Side-chain changes in a minibinder against an Hsp90 activator-like protein

The starting design is a 94-residue minibinder that sets two helices against its target, an Activator of Hsp90 ATPase homologue 1/2-like C-terminal domain-containing protein from Jiangellaceae. Every structure and outcome here comes from computation, not from an assay.

Target sequence: MVESSTPDATTAVVSVVVDADPDDVFPMFTEPRGLAGWFWPASFAAIYEVDPRAGGRFTFRTAGLAAGHNVSIRGLFGEVRRPRLITYIWAWDGDSAPASRVTVRLSPSDEGGTSVVVTHSHNPTEEQRDDHLKAWHESLSRLADHLAIG

Starting design: SEAIRRLAARNQRRYEAFQAEEVAKLRREFGRKLNRLQAELKRQGDREGLAPDDPLYGKISAPDLFRIQMQVNRGTQAKLDAFRAELDGEVARA

A model of the two together, with the target as the first chain:
């Protein structure tokens, strides 16, 4: 079950326990083929580019919905500590919107599998925080389903 | 059985046709929502004295664009999931 909370006006936290070891979950965040299985809906036909190292760049772009209305998220990795921690400086491309921060923490769950905790902080508005909360909730639900395929 | 495999293959083609139609509807709804938002942003710009040739006139922010994409996608995904479940039920009962 995916759980979500908003501990303050700028921060969304979304978590799930997935049926895979941390070493198998980590590539779902650091490899384009991994991301393509869960991050955005398949209808977006998204393109994922990652250089998963401290200071490496990333870009996630939609391609499949409406001509001329696709968006990108881009930014830099902060820390990449396999298999437990990834941090990002996270921004919408093209509009000079203020950057936010994402932290992905993986840890063994007491009940088996991996606890995946996403903290998306420094959102510039409560509306953007809530949009990110909903999007991460949906993405982590897809991740759990993706990793449960037998 | 061969009959069940043929039904599943036919239902896969039915699903794909339904999906294509629903994606086309999704694209039209997305366009309508963006046109309405852009029109409102232009009216706001007019009230604030922004010139029509200003780069910000009627400009939709990337966060707003993505939020609208996710909203229309959620509606479409629910319809696709319901139809898939219906078709899978037909195969299970065959």
């Amino acid at each position: 079950m995916v759980e979500s909370s908003t501990p303050d006006a700028t921060t969304a936290v979304v978590s799930v326990v997935v049926d895979a070891d941390p070493d198998d979950v980590f590539p779902m965040f650091t490899e384009p083929r991994g991301l393509a299985g869960w991050f955005w809906p398949a209808s977006f036909a998204a393109i994922y580019e990652v250089d998963p190292r401290a200071g490496g760049r990333f870009t996630f772009r939609t391609a499949g919905l409406a001509a001329g209305h696709n968006v990108s998220i881009r930014g830099l990795f902060g820390e990449v500590r396999r298999p437990r921690l990834i941090t990002y400086i996270w921004a919408w491309d093209g509009d000079s919107a203020p950057a936010s921060r994402v932290t992905v923490r993986l840890s063994p769950s007491d009940e088996g599998g991996t606890s995946v905790v996403v903290t998306h902080s420094h959102n510039p508005t409560e509306e953007q925080r809530d949009d990110h909360l909903k999007a991460w909730h949906e993405s982590l639900s897809r991740l759990a389903d993706h990793l449960a395929i037998g | 059985s061969e009959a069940i495999r043929r039904l599943a293959a036919r239902n896969q083609r039915r699903y794909e046709a339904f999906q294509a139609e629903e994606v086309a509807k999704l694209r039209r709804e997305f366009g309508r929502k963006l046109n309405r938002l852009q029109a409102e942003l232009k009216r706001q710009g007019d009230r604030e004295g922004l010139a029509p040739d200003d780069p910000l006139y009627g400009k939709i922010s990337a966060p707003d664009l993505f939020r609208i994409q996710m909203q229309v996608n959620r509606g479409t995904q629910a319809k696709l999931d319901a139809f898939r479940a219906e078709l899978d039920g037909e195969v299970a009962r065959a």

The binder's second helix supplies most of the interface. Its Phe66 sits among the target's Trp40, Phe44, Val71 and Trp92, while its Arg67 and Arg74 reach acidic residues on a target helix. The binder's first helix runs beside the target loop from Gly64 to His69. Each variant is made from, and compared with, the baseline: the best design so far.

1. R74D changes the binder's Arg74, which lies against the target's Lys134 and forms a salt bridge with its Glu138. The change is predicted to render the binder far less potent at binding the target. The variant cannot be placed reliably, but a likely cause is charge reversal, which turns attraction to Glu138 into repulsion.

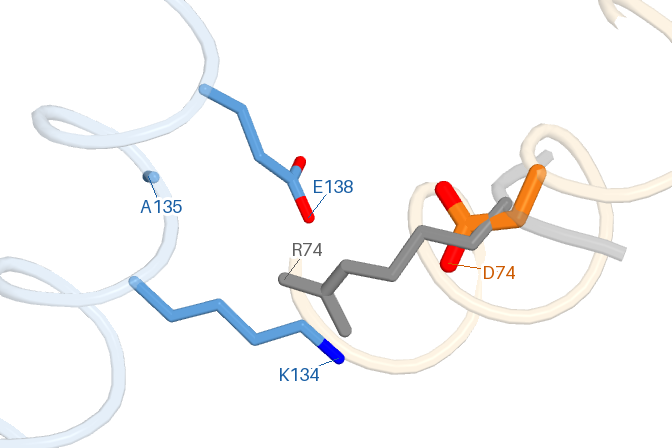
R74D near target Lys134, Ala135 and Glu138, with the old side chain gray, the new one orange and target residues blue. Each close-up shows one of several predicted models, with close polar atoms joined by dashes; the text goes by what most predictions agree on, which may be fewer bonds.

2. R67N replaces the binder arginine that makes salt bridges to the target's Glu127 and Asp131. In the prediction, this mutant looks like a step backward. Its position on the target is uncertain; presumably a short, neutral asparagine cannot stand in for a long, positive side chain.

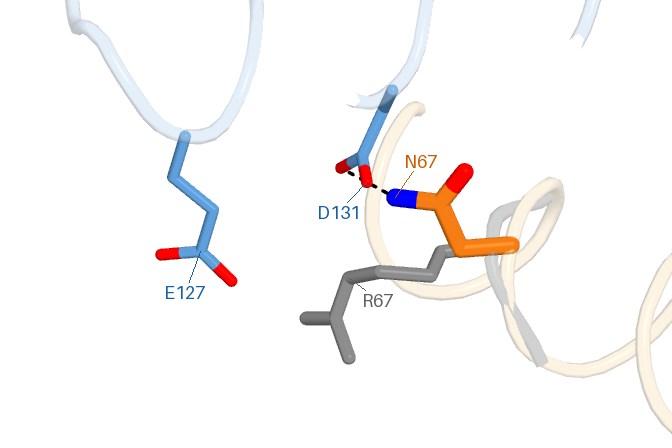
R67N beside target Glu127 and Asp131.

3. P63W alters a proline early in the binder's second helix, resting on the target's Trp92 and Gln128. The modelled interaction suffers. No dependable complex emerges, though tryptophan may be too bulky here, and proline's rigidity may help start the helix.

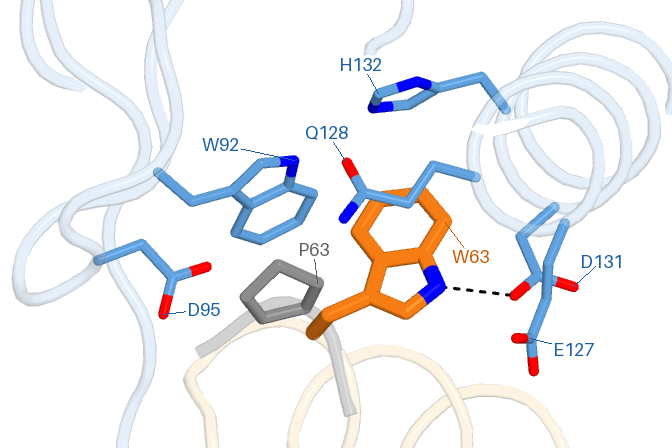
P63W with target residues including Trp92 and Gln128.

4. F66W enlarges the binder ring seated among the target's Trp40, Phe44, Val71 and Trp92. The change renders the binder less potent in predicted binding. The new contacts are uncertain, but the fused rings of tryptophan plausibly exceed the space available.

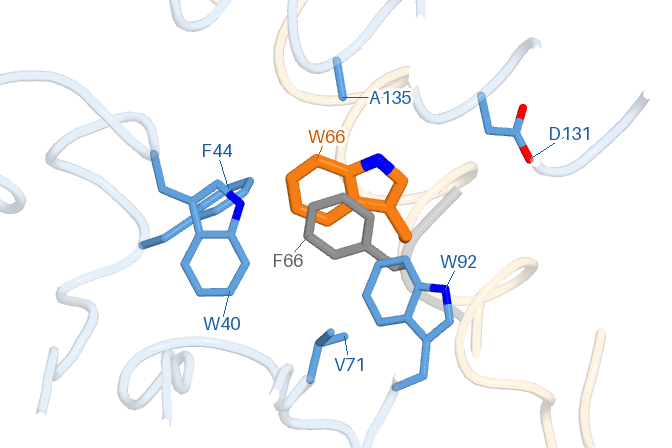
F66W amid target residues including Trp40, Phe44, Val71 and Trp92.

5. F66Y adds a hydroxyl to the same ring, in the same hydrophobic pocket. The computed result looks like a step backward. With no trustworthy placement to inspect, one inference is that the hydroxyl finds neither room nor a hydrogen-bond partner.

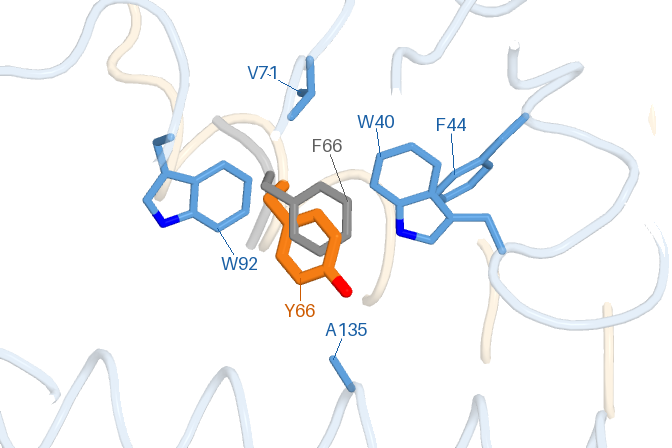
F66Y with target Trp40, Phe44, Val71, Trp92 and Ala135.

6. F66I exchanges that ring, with its mostly aromatic neighbours, for a branched aliphatic side chain. The predicted interaction suffers greatly, and the bound arrangement is again unclear. Taken together, the changes here suggest that hydrophobicity is not enough: the pocket seems to suit phenylalanine's size and flat, nonpolar shape.

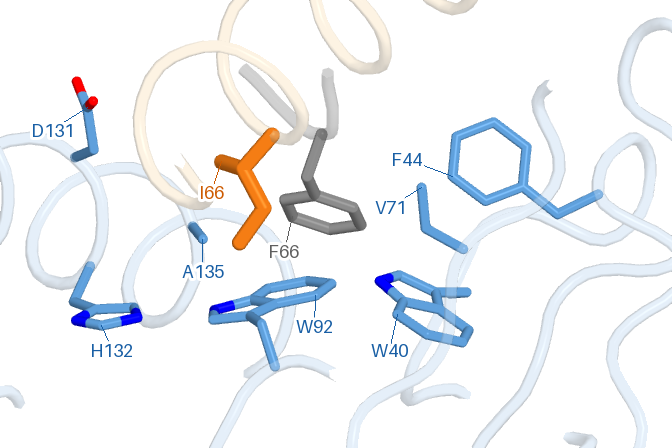
F66I among target residues including Trp40, Phe44, Val71 and Trp92.

7. K59H changes a lysine in the binder's loop that just grazes the target's Gly94. It leaves predicted binding neither stronger nor weaker, so the starting design remains the baseline. Histidine makes no lasting target contact, and the lysine probably offers little to lose at this stage.

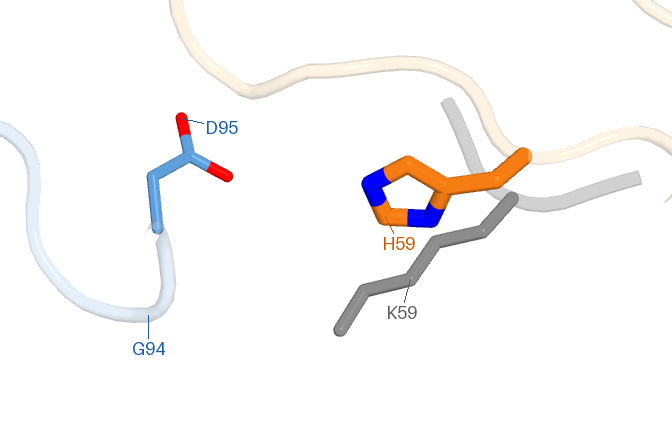
K59H near target Gly94 and Asp95.

8. F30L acts on the binder's first helix, where Phe30 leans on the target's Ala66 and His69. Honestly, this mutant looks like a large improvement in the prediction, and it becomes the baseline. Leu30 meets the target's Leu65 and Ala66, while binder Arg67 gains packing against target Glu127 and binder Met70 against target Ala135. The smaller side chain may fit the loop better and let the second helix settle closer.

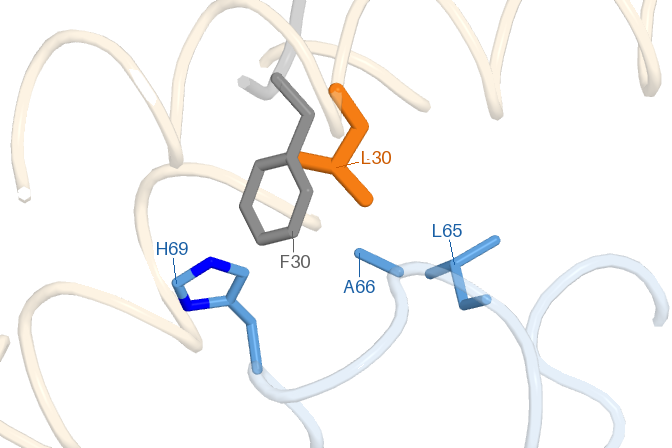
F30L against target Leu65, Ala66 and His69.

9. N73I replaces a second-helix asparagine that contacts the target's Pro41 and Phe44 and hydrogen-bonds to its Ser43. The computed interaction suffers. Isoleucine keeps the packing and adds target Leu65, which binder Leu26 now also meets, but binder Met70 leaves target Ala135. The added nonpolar contact apparently does not repay the lost hydrogen bond.

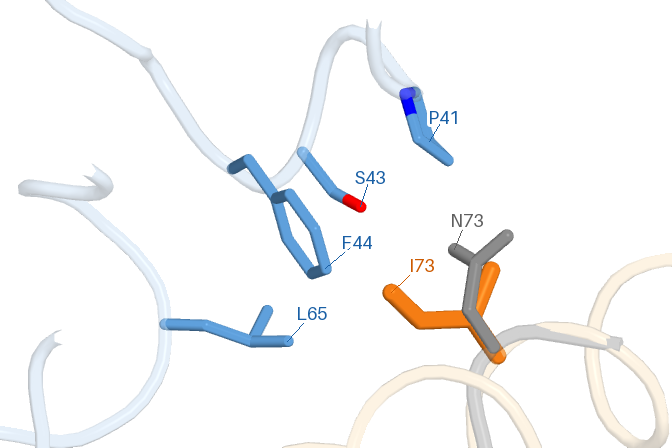
N73I with target Pro41, Ser43, Phe44 and Leu65.

10. A8E puts a charge early in the binder's first helix, where alanine has no regular contact with the target. The binder is predicted to be about as potent as before, and the change is not kept. Glutamate also stays clear of the target, which likely explains the indifference.

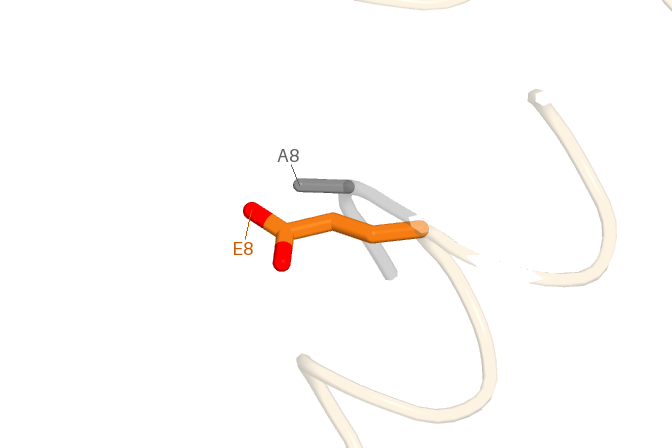
A8E, with no target residue near enough to draw.

11. V23F enlarges a first-helix valine that sits against the target's Ser43. As modelled, the mutant looks like an improvement, making F30L+V23F the baseline. Phe23 covers the target's Ala42 as well as Ser43, so the ring probably helps by burying more of that helical surface.

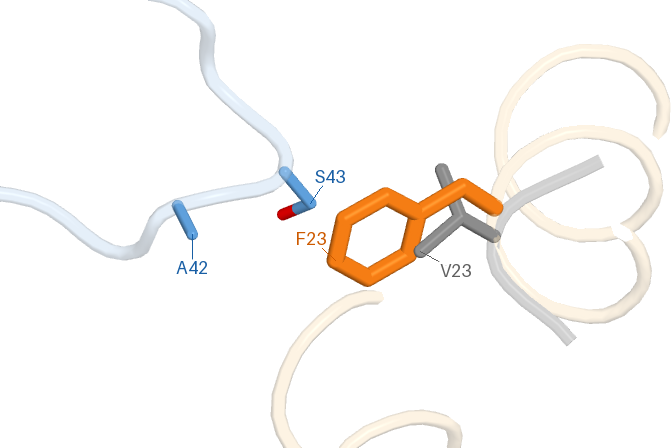
V23F beside target Ala42 and Ser43.

12. I60T makes a binder loop residue smaller and more polar; the isoleucine only brushes the target's His69. The predicted interaction suffers. Threonine holds no stable target contact. Binder Arg27 gains a hydrogen bond to the backbone of target Gly64, but binder Lys59 loses one to that of Gly94, and binder Leu65 and Phe66 part from target His69 and Ala135, respectively. Isoleucine may act indirectly, by holding the loop in shape.

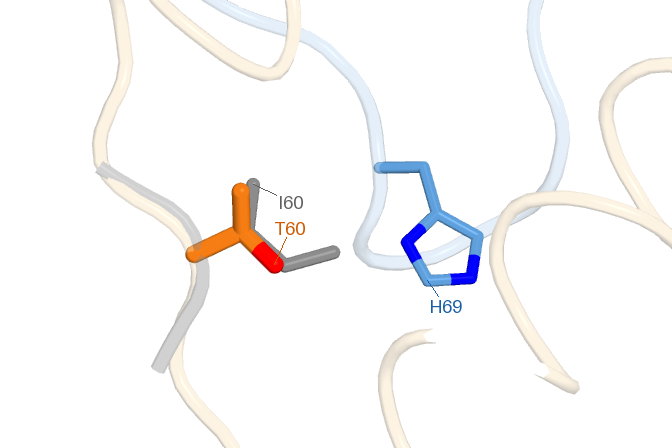
I60T near target His69.

13. L26F changes a first-helix leucine in only glancing contact with the target's Ser43 and Leu65. It renders the binder more potent in predicted binding and joins the baseline. Phe26 lies against the target's Ser43 and Phe44, plausibly extending the aromatic cluster. That seems to outweigh the loss of a hydrogen bond from binder Asn35 to target His69, and of packing by binder Leu65 and Gln69 against target Val71 and Leu65, respectively.

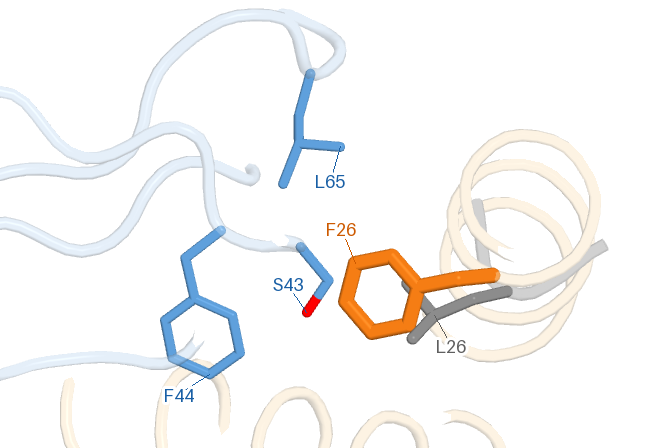
L26F with target Ser43, Phe44 and Leu65.

14. M70V shortens the second-helix methionine that spans the target's Phe44 and Ala135. Honestly, the prediction looks like a wash, and methionine stays. Valine retains only Phe44, which binder Phe66 now also contacts, while binder Pro63 and Arg67 lose packing against target Gln128 and Glu127. A smaller nonpolar side chain appears adequate here.

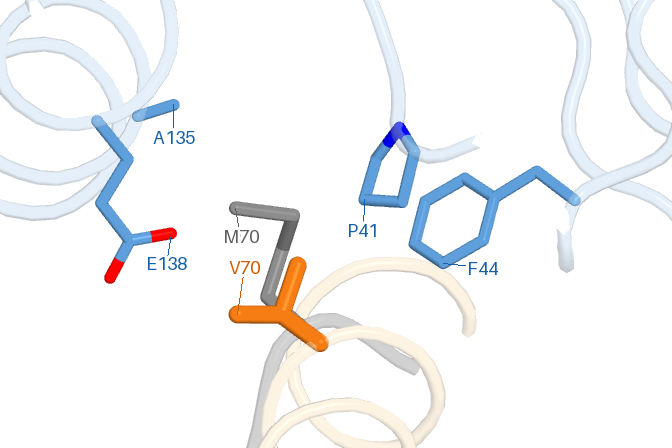
M70V near target Pro41, Phe44, Ala135 and Glu138.

15. M70R brings a positive charge to that same site by the target's Phe44 and Ala135. The modelled interaction suffers badly. Arg70 forms a salt bridge with target Glu138 but gives up the hydrophobic contacts, and binder Arg67 loses its packing and salt bridge with target Glu127. Since valine is tolerated, nonpolar cover for Phe44 probably matters more than a new ion pair.

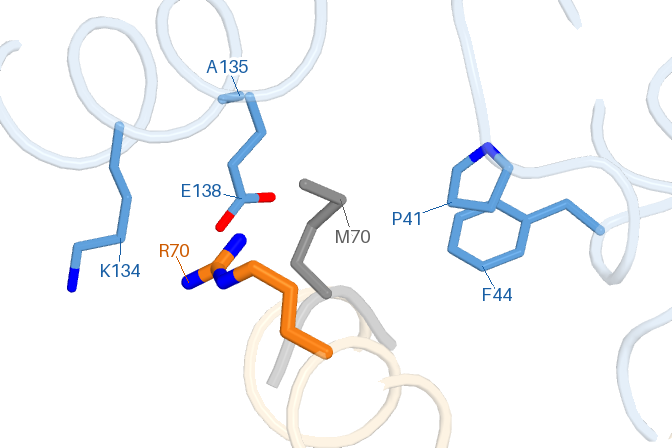
M70R with target Pro41, Phe44, Lys134, Ala135 and Glu138.

16. R27E reverses the charge of a first-helix arginine that, in this baseline, only skims the target's Leu65. The change is expected to render the binder less potent at binding. Glutamate lightly touches the target's Gly64 and Leu65, and binder Gln69 regains contact with the latter. These contacts do not explain the decline.

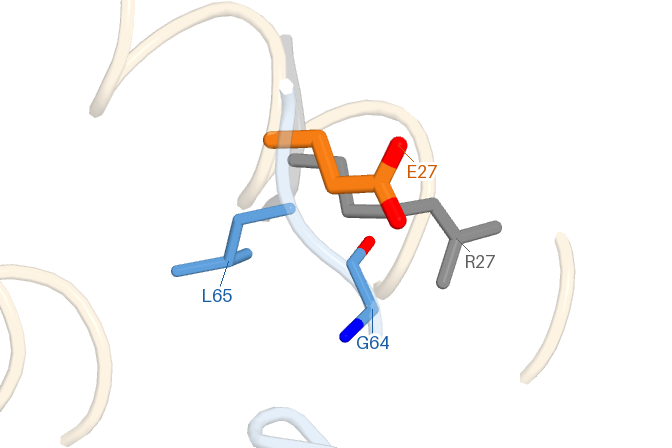
R27E beside target Gly64 and Leu65.

17. Q69A trims a second-helix glutamine that rests on the target's Phe44. The mutant looks like an improvement in the computed comparison and is carried forward. Alanine still touches Phe44. On the first helix, binder Phe26 and Leu30 gain contact with target Leu65 and Ala66, and binder Asn35 recovers its hydrogen bond to target His69, although binder Leu65 and Asn73 lose contact with target His69 and Phe44. Removing a longer polar side chain may let the surrounding surfaces close together.

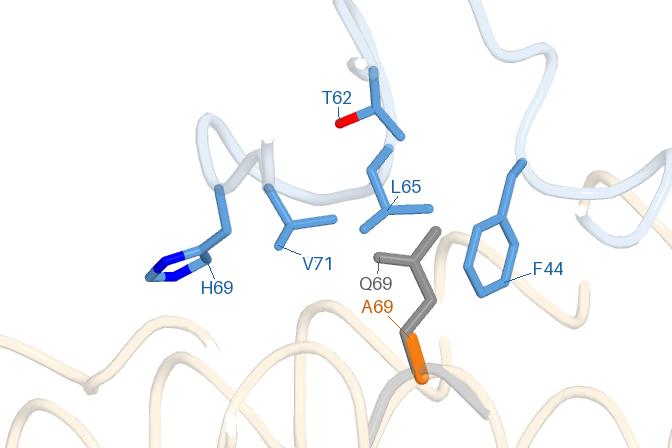
Q69A among target Phe44, Thr62, Leu65, His69 and Val71.

18. N73Y returns to the binder's Asn73, which now lies against the target's Pro41 and still hydrogen-bonds to its Ser43. The predicted interaction suffers. Tyrosine contacts Pro41 and Phe44 but lacks the hydrogen bond. Binder Leu65 and Ala69 gain packing, yet binder Phe66 loses target Phe44 and Val71, and binder Leu30 loses target Ala66. As with isoleucine, the missing bond is a likely cost, and the ring's bulk may also disturb the pocket.

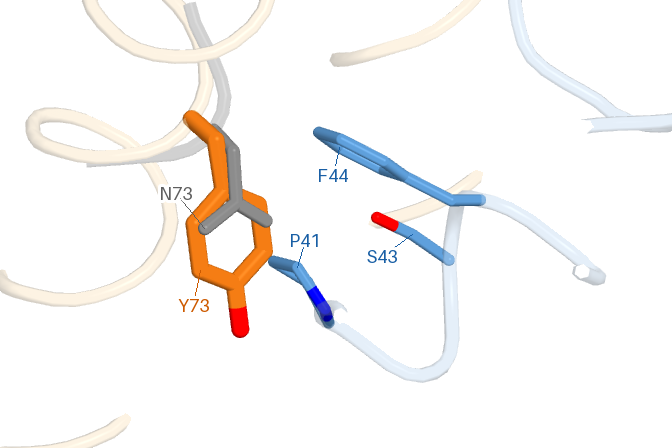
N73Y with target Pro41, Ser43 and Phe44.

The best design overall is V23F+L26F+F30L+Q69A. It is predicted to bind far better than the starting design, and its interface is modelled with confidence.

Final design: SEAIRRLAARNQRRYEAFQAEEFAKFRRELGRKLNRLQAELKRQGDREGLAPDDPLYGKISAPDLFRIAMQVNRGTQAKLDAFRAELDGEVARA

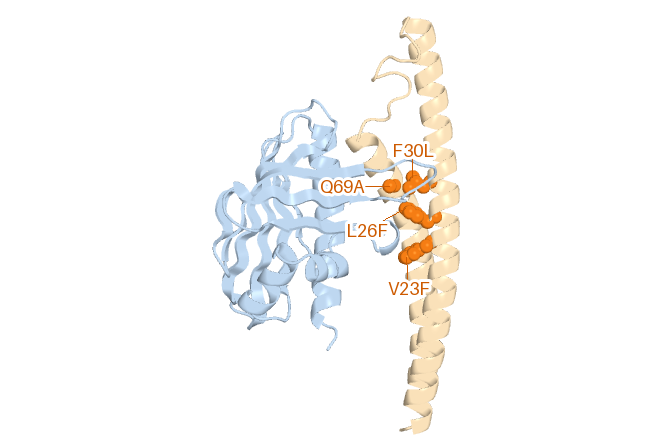
The final complex, with the target pale blue, the binder pale orange and the side chains that differ from the start as orange spheres.

Against this target, the predictions favor a closely fitted hydrophobic centre flanked by specific polar contacts. On the binder's second helix, that means phenylalanine at 66 for the pocket of target Trp40, Phe44, Val71 and Trp92, proline at 63, a small alanine at 69, and a nonpolar methionine or valine at 70. Around these, they favor arginines at 67 and 74 for the target's Glu127, Asp131 and Glu138, and asparagine at 73 for its Ser43. On the first helix, they favor phenylalanines at 23 and 26 over the target's Ala42 to Phe44, and leucine at 30 against its loop.

The predictions argue against reshaping binder Phe66, putting tryptophan at 63 or arginine at 70, removing the positive charge at 67 or 74, and trading the hydrogen bond at 73 for bulk. They also favor keeping the binder's Ile60 and Arg27, even though both touch the target only lightly.